The target is a NUDIX hydrolase from Clostridiaceae, a member of a family that typically cleaves nucleoside diphosphate derivatives.

Target sequence: MKYLEKTLEEKNQFKGKIITLDIKTVELPNGKISEREIVKHPGGVAILAYKTDDTIILVEQFRSPIEKNLLEIPAGKLEKGEDIETCCRRELEEETGYKAGRITFLGKIVTSPGFCDECIYIFKAEDLYEGQIGGDEDEFINLYEVEVEKVKDMIKKGEIIDAKTISAFMLI

Starting nanobody (VHH) sequence: QLQLVESGGGLVQAGGSMRLSCAASGSIRDDVVGWHRQAPGKQRELVAAILFGATRYDDSVKGRFTISRDNTKNTVYLQMNSLKVEDTAVYYCARRNFYPPGKPYWGQGTQVTVSS

Backbone model:
């Protein structure tokens, strides 16, 4: 590959519950040596869940890194060894209490590829029905229903700023 | 400091309609605002909430009640149609910050009584 950086060494700096931070020593295409700060993340799914033909479910989510609530489509992390369709159905039910009669893969996004390998796989879910697993027991997560056209306006107004949510609306 | 003033409650016959209003003393644009109700001997329960253009309804009122707001008047509304006797309760306006999340502020409540 024309711009490949050859990994010479990778040294772990931190291993947490969710992320790992490594420092890579790389050889650039011109032979020079450099370092890369790499965050490893398991990745996840995000679900554009249609409650009706033109309304979707949003969740209210507190995001500690920015100390703010956001409105987002339901989402969650992949578990080790879990395929993305299984994750989609599990996270939909855990976040909303619904199962879907139909899911459709919409696409994949990378969130912060300059330093993090997180990928999010975006699905559309339709024909929702109540599941057997109870909804989210966390009292801080509130479910809202919103018309798709209103979401587009909310994005333009800066009322929705979550990247995976905005990206989902570009894929439909 | 933050005041919520409810109006529009009263007595109505089953099948009728009623509109509740809640005027806030300050901006509600970036807030979660909504309505809860408490029937005699029951716990207070969510009826409806609105955040920007997104709405949430309790299943028992969906299709019959509509929440809306006018940010220029700092007012939130609850349009209640097809009222049932079981909708009888004290209705409370509530608001809370969305950024950052905080405890709700409550109005004094307004009685809605639905007679058969």
């Amino acid at each position: 590959m024309k711009y490949l950086e050859k990994t010479l060494e990778e040294k772990n700096q931190f291993k947490g519950k969710i992320i790992t931070l490594d420092i890579k020593t790389v050889e650039l295409p011109n032979g020079k040596i450099s370092e890369r700060e790499i965050v490893k993340h398991p990745g996840g799914v995000a679900i554009l869940a249609y409650k009706t033909d033109d309304t979707i479910i949003l969740v209210e989510q507190f995001r500690s890194p920015i100390e703010k609530n956001l409105l987002e489509i339901p989402a969650g992390k992949l578990e080790k060894g879990e395929d993305i369709e299984t994750c989609c159905r599990r996270e939909l039910e855990e976040e909303t209490g619904y199962k879907a009669g139909r899911i459709t893969f919409l696409g994949k996004i990378v969130t912060s590829p300059g330093f993090c390998d997180e990928c999010i796989y975006i699905f559309k879910a339709e024909d929702l029905y109540e599941g057997q697993i109870g909804g989210d027991e966390d009292e801080f997560i509130n479910l809202y229903e919103v018309e798709v056209e209103k979401v587009k306006d909310m994005i333009k107004k800066g009322e929705i700023i979550d990247a995976k949510t905005i990206s989902a609306f570009m894929l439909i | 400091q933050l005041q919520l003033v409810e109006s529009g409650g009263g007595l109505v016959q089953a099948g009728g309609s009623m509109r509740l209003s809640c005027a806030a003393s300050g901006s509600i644009r970036d807030d979660v605002v909504g309505w809860h109700r408490q029937a005699p001997g029951k716990q207070r329960e969510l009826v409806a909430a609105i955040l920007f253009g997104a709405t949430r309804y309790d299943d028992s009122v969906k299709g019959r009640f509509t929440i809306s707001r006018d940010n220029t008047k700092n007012t939130v509304y609850l349009q209640m149609n097809s009222l049932k006797v079981e909708d009888t309760a004290v209705y409370y306006c509530a608001r809370r910050n969305f950024y950052p999340p905080g405890k709700p502020y409550w109005g004094q409540g307004t009685q809605v009584t639905v007679s058969s």

With each chain numbered sequentially, the site spans target strand residues from E60 to L71 and L143 to V146, a helix bearing K150 and M154, and a loop carrying E159. It mixes the hydrophobic surfaces of L70, L71, Y144 and M154 with acids such as E60, E145 and E159. All structures here are computer models, and the effects on binding are predicted from them, not measured.

The nanobody engages the site mainly through CDR2 and CDR3. Each trial is compared with the template, the best design so far.

Trial 1 combines V32Y in CDR1 with P101I in CDR3, and predicted affinity decreases sharply. Binder V32 only grazes target E60 and Y144, while P101 rests on target F62 and N69. The variant cannot be placed reliably, so neither substitution can be singled out, and both are dropped.

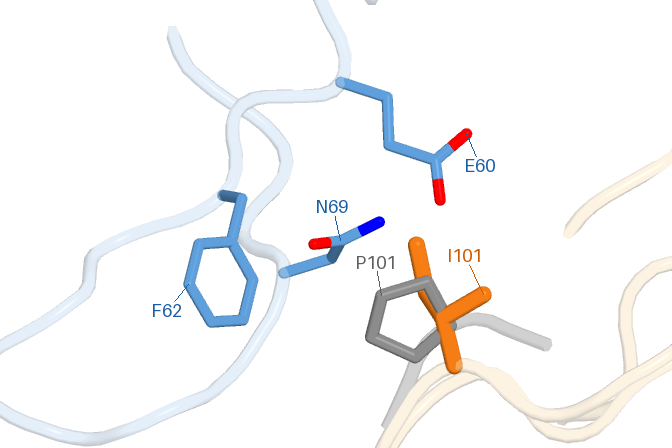
P101I beside target E60, F62 and N69, with the old side chain gray, the new one orange and target residues blue. Throughout, dashed lines are the polar contacts of just the one model drawn; some don't hold up in repeat predictions, and the text doesn't count them.

In trial 2, Y99W in CDR3 is predicted to strengthen binding. Tryptophan keeps the tyrosine's contacts with target K68 and N69, reaches E159, and hydrogen bonds to the N69 backbone. Its larger ring system probably covers this surface better. W99 joins the template.

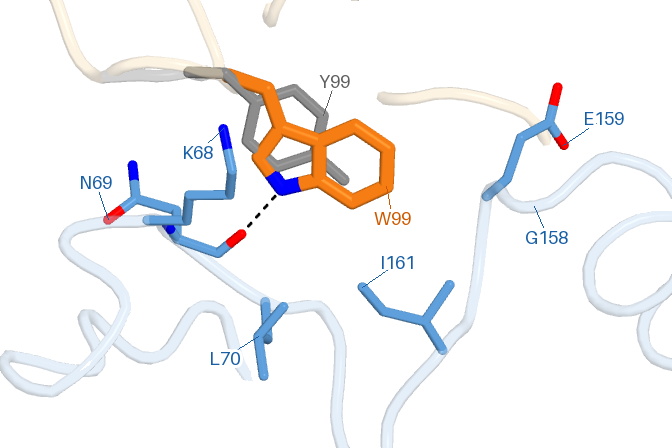
Y99W with target K68, N69, L70, G158, E159 and I161.

Trial 3 makes V32I, and the modelled interaction gets weaker. Both side chains merely brush target E60 and Y144, but binder W99 loses its contact with target K68. The extra bulk may disturb CDR3 without earning anything locally. Valine stays.

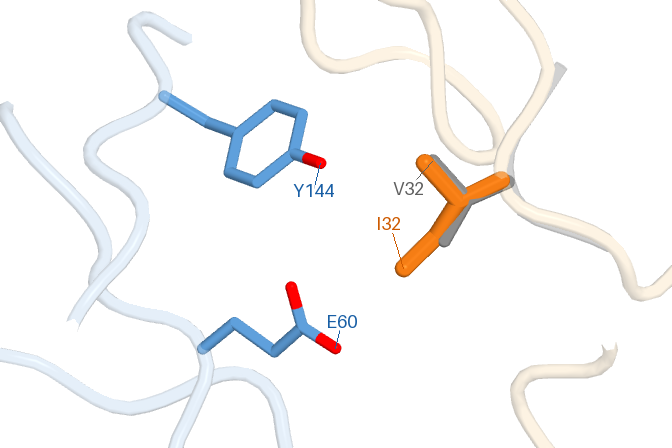
V32I near target E60 and Y144.

Trial 4, R56L in CDR2, leaves predicted affinity about the same. Leucine still lies against target N142, L143 and Y144, although the hydrogen bond to N142 goes, as does the salt bridge from binder R29 to target E159. Nonpolar contact may be much of what position 56 supplies. The template keeps arginine.

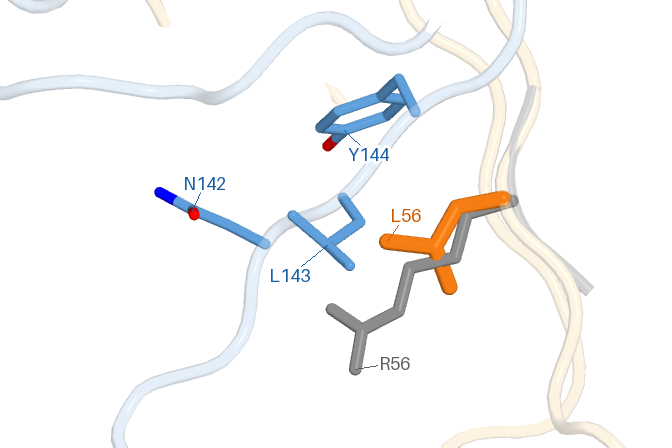
R56L alongside target N142, L143 and Y144.

With P101N in trial 5, the modelled interaction is about as strong as before. Asparagine gives up the proline's contacts with target F62 and N69, and the nanobody shifts. Binder D30 now pairs with target K68, and binder V32 meets target E60 and N69. These gains may offset the lost links from binder R29, L51 and T55 to target E159, Y144 and E145, respectively. Proline is retained.

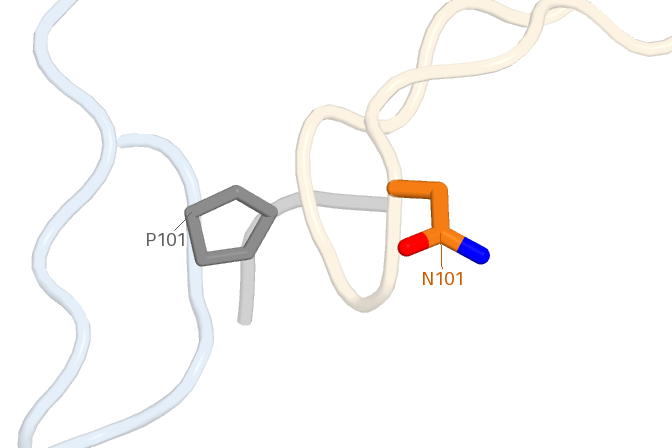
P101N, with the earlier binder laid onto the new pose.

Trial 6 introduces L51I in CDR2, and predicted affinity increases. Both isomers sit against target L71 and Y144, so the contacts do not explain the gain. Branching nearer the backbone may fit this hydrophobic patch better. I51 is carried forward.

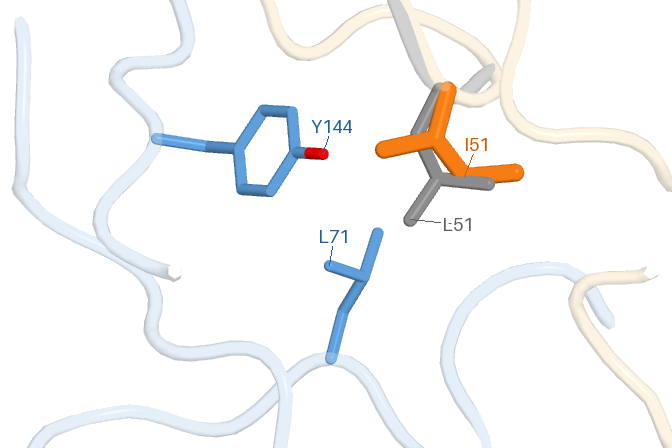
L51I with target L71 and Y144.

Trial 7 pairs T55Q in CDR2 with R96E in CDR3 and is predicted to weaken binding greatly. In the template, T55 shares a backbone hydrogen bond with target E145, and R96 forms a salt bridge with target E60. No dependable pose emerges for the variant, which is set aside. Repulsion between the new glutamate and E60 is a plausible cause, though it is not tested alone.

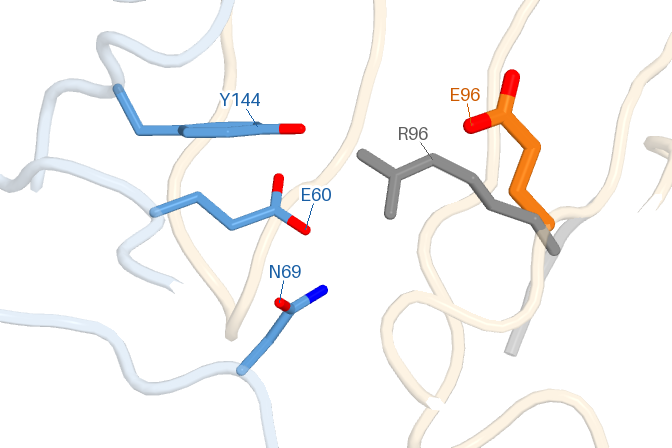
R96E laid onto the template's pose, near target E60, N69 and Y144.

In trial 8, A49Y and F52Y, both in CDR2, make the modelled interaction much weaker. Binder A49 scarcely reaches target Y144, and F52 lies against target E159. A ring at 49 could crowd the interface, or a hydroxyl at 52 could be hard to accommodate, but the variant's placement is too uncertain to tell. Neither is kept.

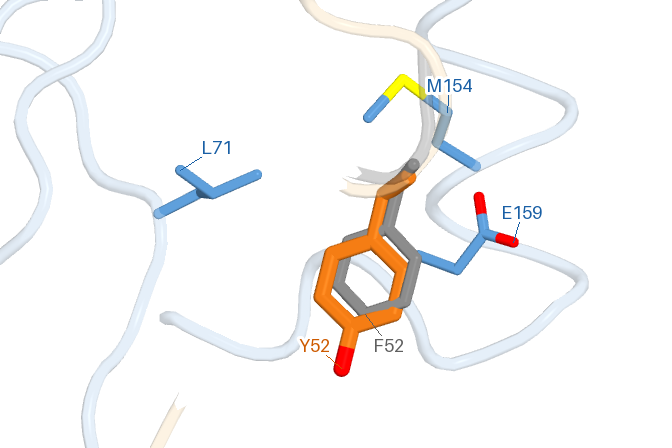
F52Y laid onto the template's pose, near target L71, M154 and E159.

Trial 9 places P100Y in CDR3, and predicted affinity increases substantially. Where proline only skims target E67, tyrosine leans on K68, whose long aliphatic stem suits an aromatic ring. Binder W99 also gains a backbone-to-backbone hydrogen bond with target N69, and binder A54 meets target V146. Removing proline's constraint may let the loop align with the target strand. Y100 enters the template.

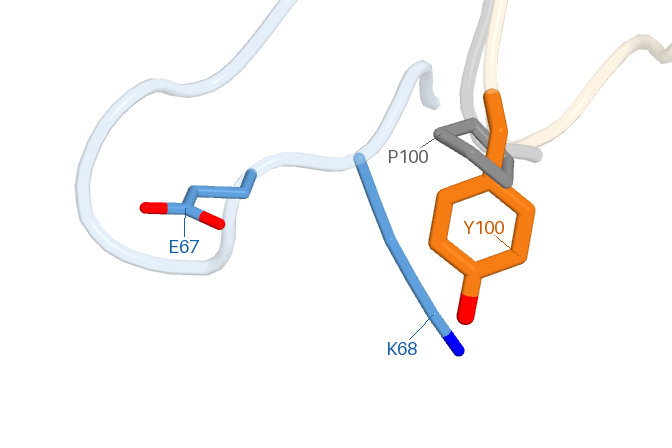
P100Y beside target E67 and K68.

Trial 10 combines G53A in CDR2 with P104E in CDR3, and the modelled interaction gets stronger. Alanine's methyl group settles against target K150 and M154, which glycine hardly touches, while binder A54 and R56 lose contact with target V146 and N142, respectively. Position 104 has no consistent partner before or after. Alanine is thus the more visible candidate, but the effects are not separated, and both go forward.

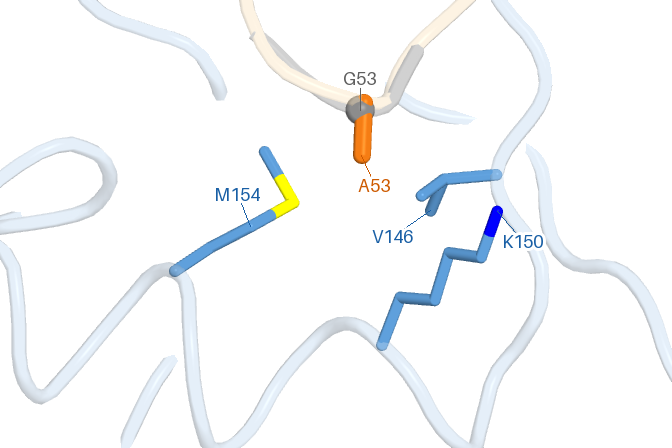
G53A with target V146, K150 and M154.

Trial 11, A49V, makes no clear difference to predicted binding. Valine makes fuller contact with target Y144, which suggests room for a little bulk but no reward for it. Alanine remains.

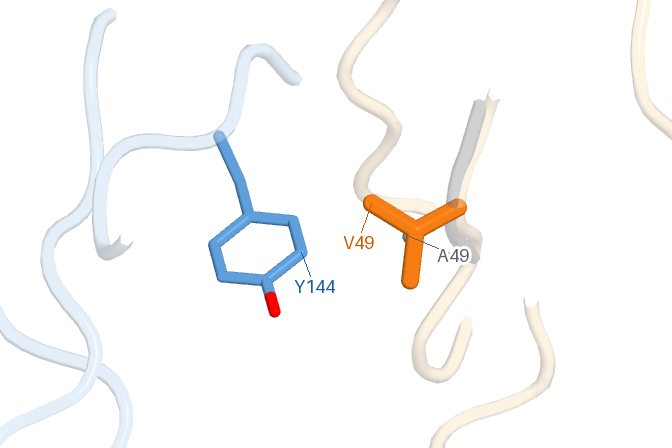
A49V next to target Y144.

After T55I in trial 12, predicted affinity holds steady. The hydrogen bond to target E145 survives, as might be expected of one made between backbones. The template keeps threonine.

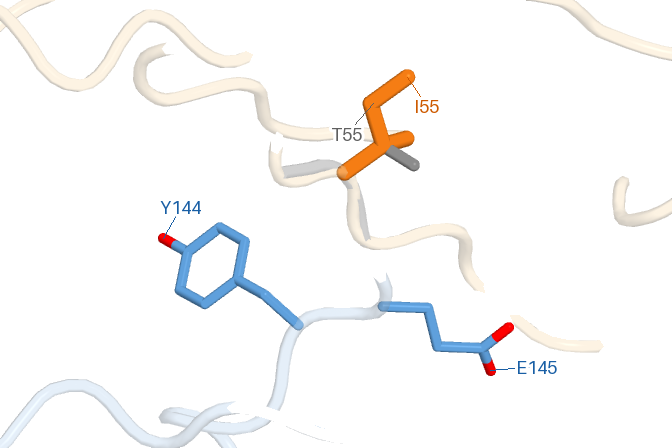
T55I alongside target Y144 and E145.

Trial 13 makes R96Q and F98M in CDR3, which together are predicted to weaken binding. Neutral glutamine loses the salt bridge to target E60. Methionine preserves the backbone hydrogen bond to target N69 and the contacts with N69, L70 and L71, but not the ring's contact with E60. Elsewhere, binder P101 leaves target F62 and binder W99 picks up target K68. Disengaging from E60 may explain the decline, but both substitutions share in that, and both are dropped.

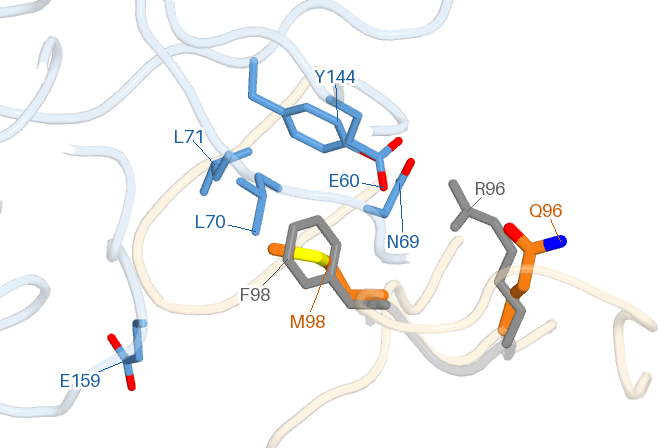
R96Q and F98M with target E60, N69, L70, L71, Y144 and E159.

In trial 14, R56K leaves the modelled interaction essentially unchanged in strength. Arginine in this template hydrogen bonds to the target E137 backbone and touches I141 and Y144. Lysine instead lies along L143 and Y144, while binder W99 gains contact with target K68. The arrangements appear comparable, and arginine stays.

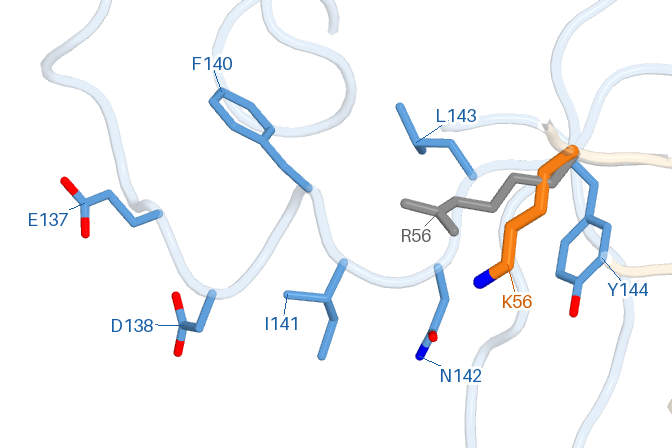
R56K among target E137, I141, L143, Y144 and their neighbors.

Trial 15 tests D58H in CDR2, with no evident change in predicted affinity. Aspartate only just reaches target E137, and histidine finds no stable partner, consistent with a peripheral position. It is not adopted.

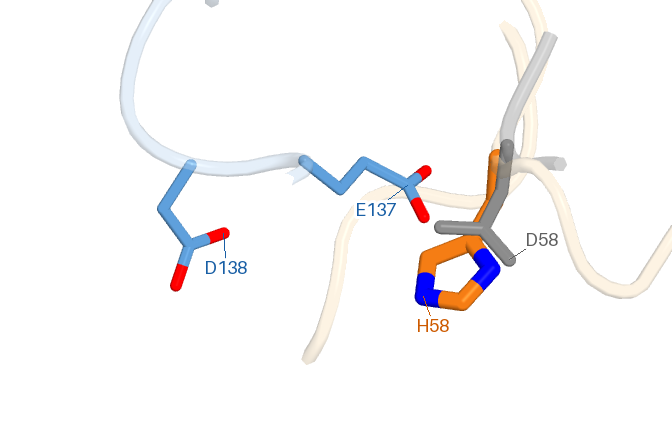
D58H near target E137 and D138.

Trial 16 joins R29N in CDR1 with I51Y in CDR2, and predicted affinity decreases steeply. Asparagine loses the salt bridge to target E159, and tyrosine keeps target L71 but trades Y144 for M154. Binder F52 and A53 lose target L71 and M154, respectively, suggesting that the ring crowds its neighbors. New contacts from binder R56 to target N142 and L143, and from binder W99 to target I161, apparently fail to compensate. Each substitution's share is unknown, and neither is kept.

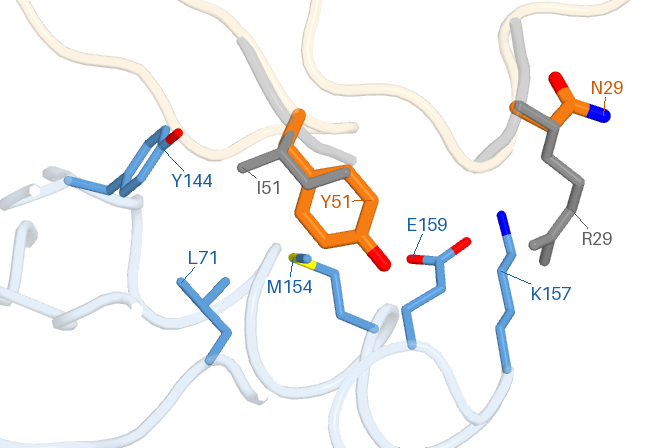
R29N and I51Y with target L71, Y144, M154, K157 and E159.

The best design is the template from trial 10, carrying L51I, G53A, Y99W, P100Y and P104E. Its interface is modelled with confidence, and it is predicted to bind much more strongly than the starting nanobody.

Final sequence: QLQLVESGGGLVQAGGSMRLSCAASGSIRDDVVGWHRQAPGKQRELVAAIIFAATRYDDSVKGRFTISRDNTKNTVYLQMNSLKVEDTAVYYCARRNFWYPGKEYWGQGTQVTVSS

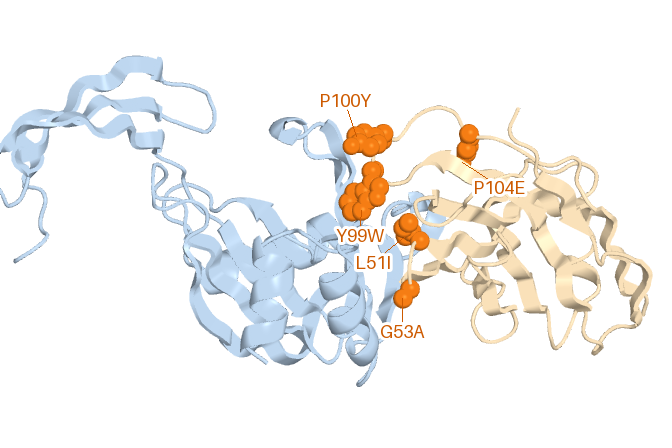
The final complex, with the target pale blue, the binder pale orange and side chains that differ from the start as orange spheres.

For this target, the predictions favor an aromatic CDR3, with F98, W99 and Y100 spread along target K68 to L71 and backbone hydrogen bonds to N69. In CDR2 they favor compact hydrophobic packing: I51 on target L71 and Y144, F52 on target L71, M154 and E159, and A53, tested only with E104, against the helix. Binder R96, R29 and K62 supply positive charges opposite target E60, E159 and E145, although the R29 bridge can disappear without a net predicted cost.

Binder positions 55, 56 and 58 tolerate the single substitutions tried, as do 49 with valine and 101 with asparagine. The predictions argue against enlarging V32 and, on the evidence of paired substitutions only, against tyrosine at 49, 51 or 52 and against removing the positive charge at 96.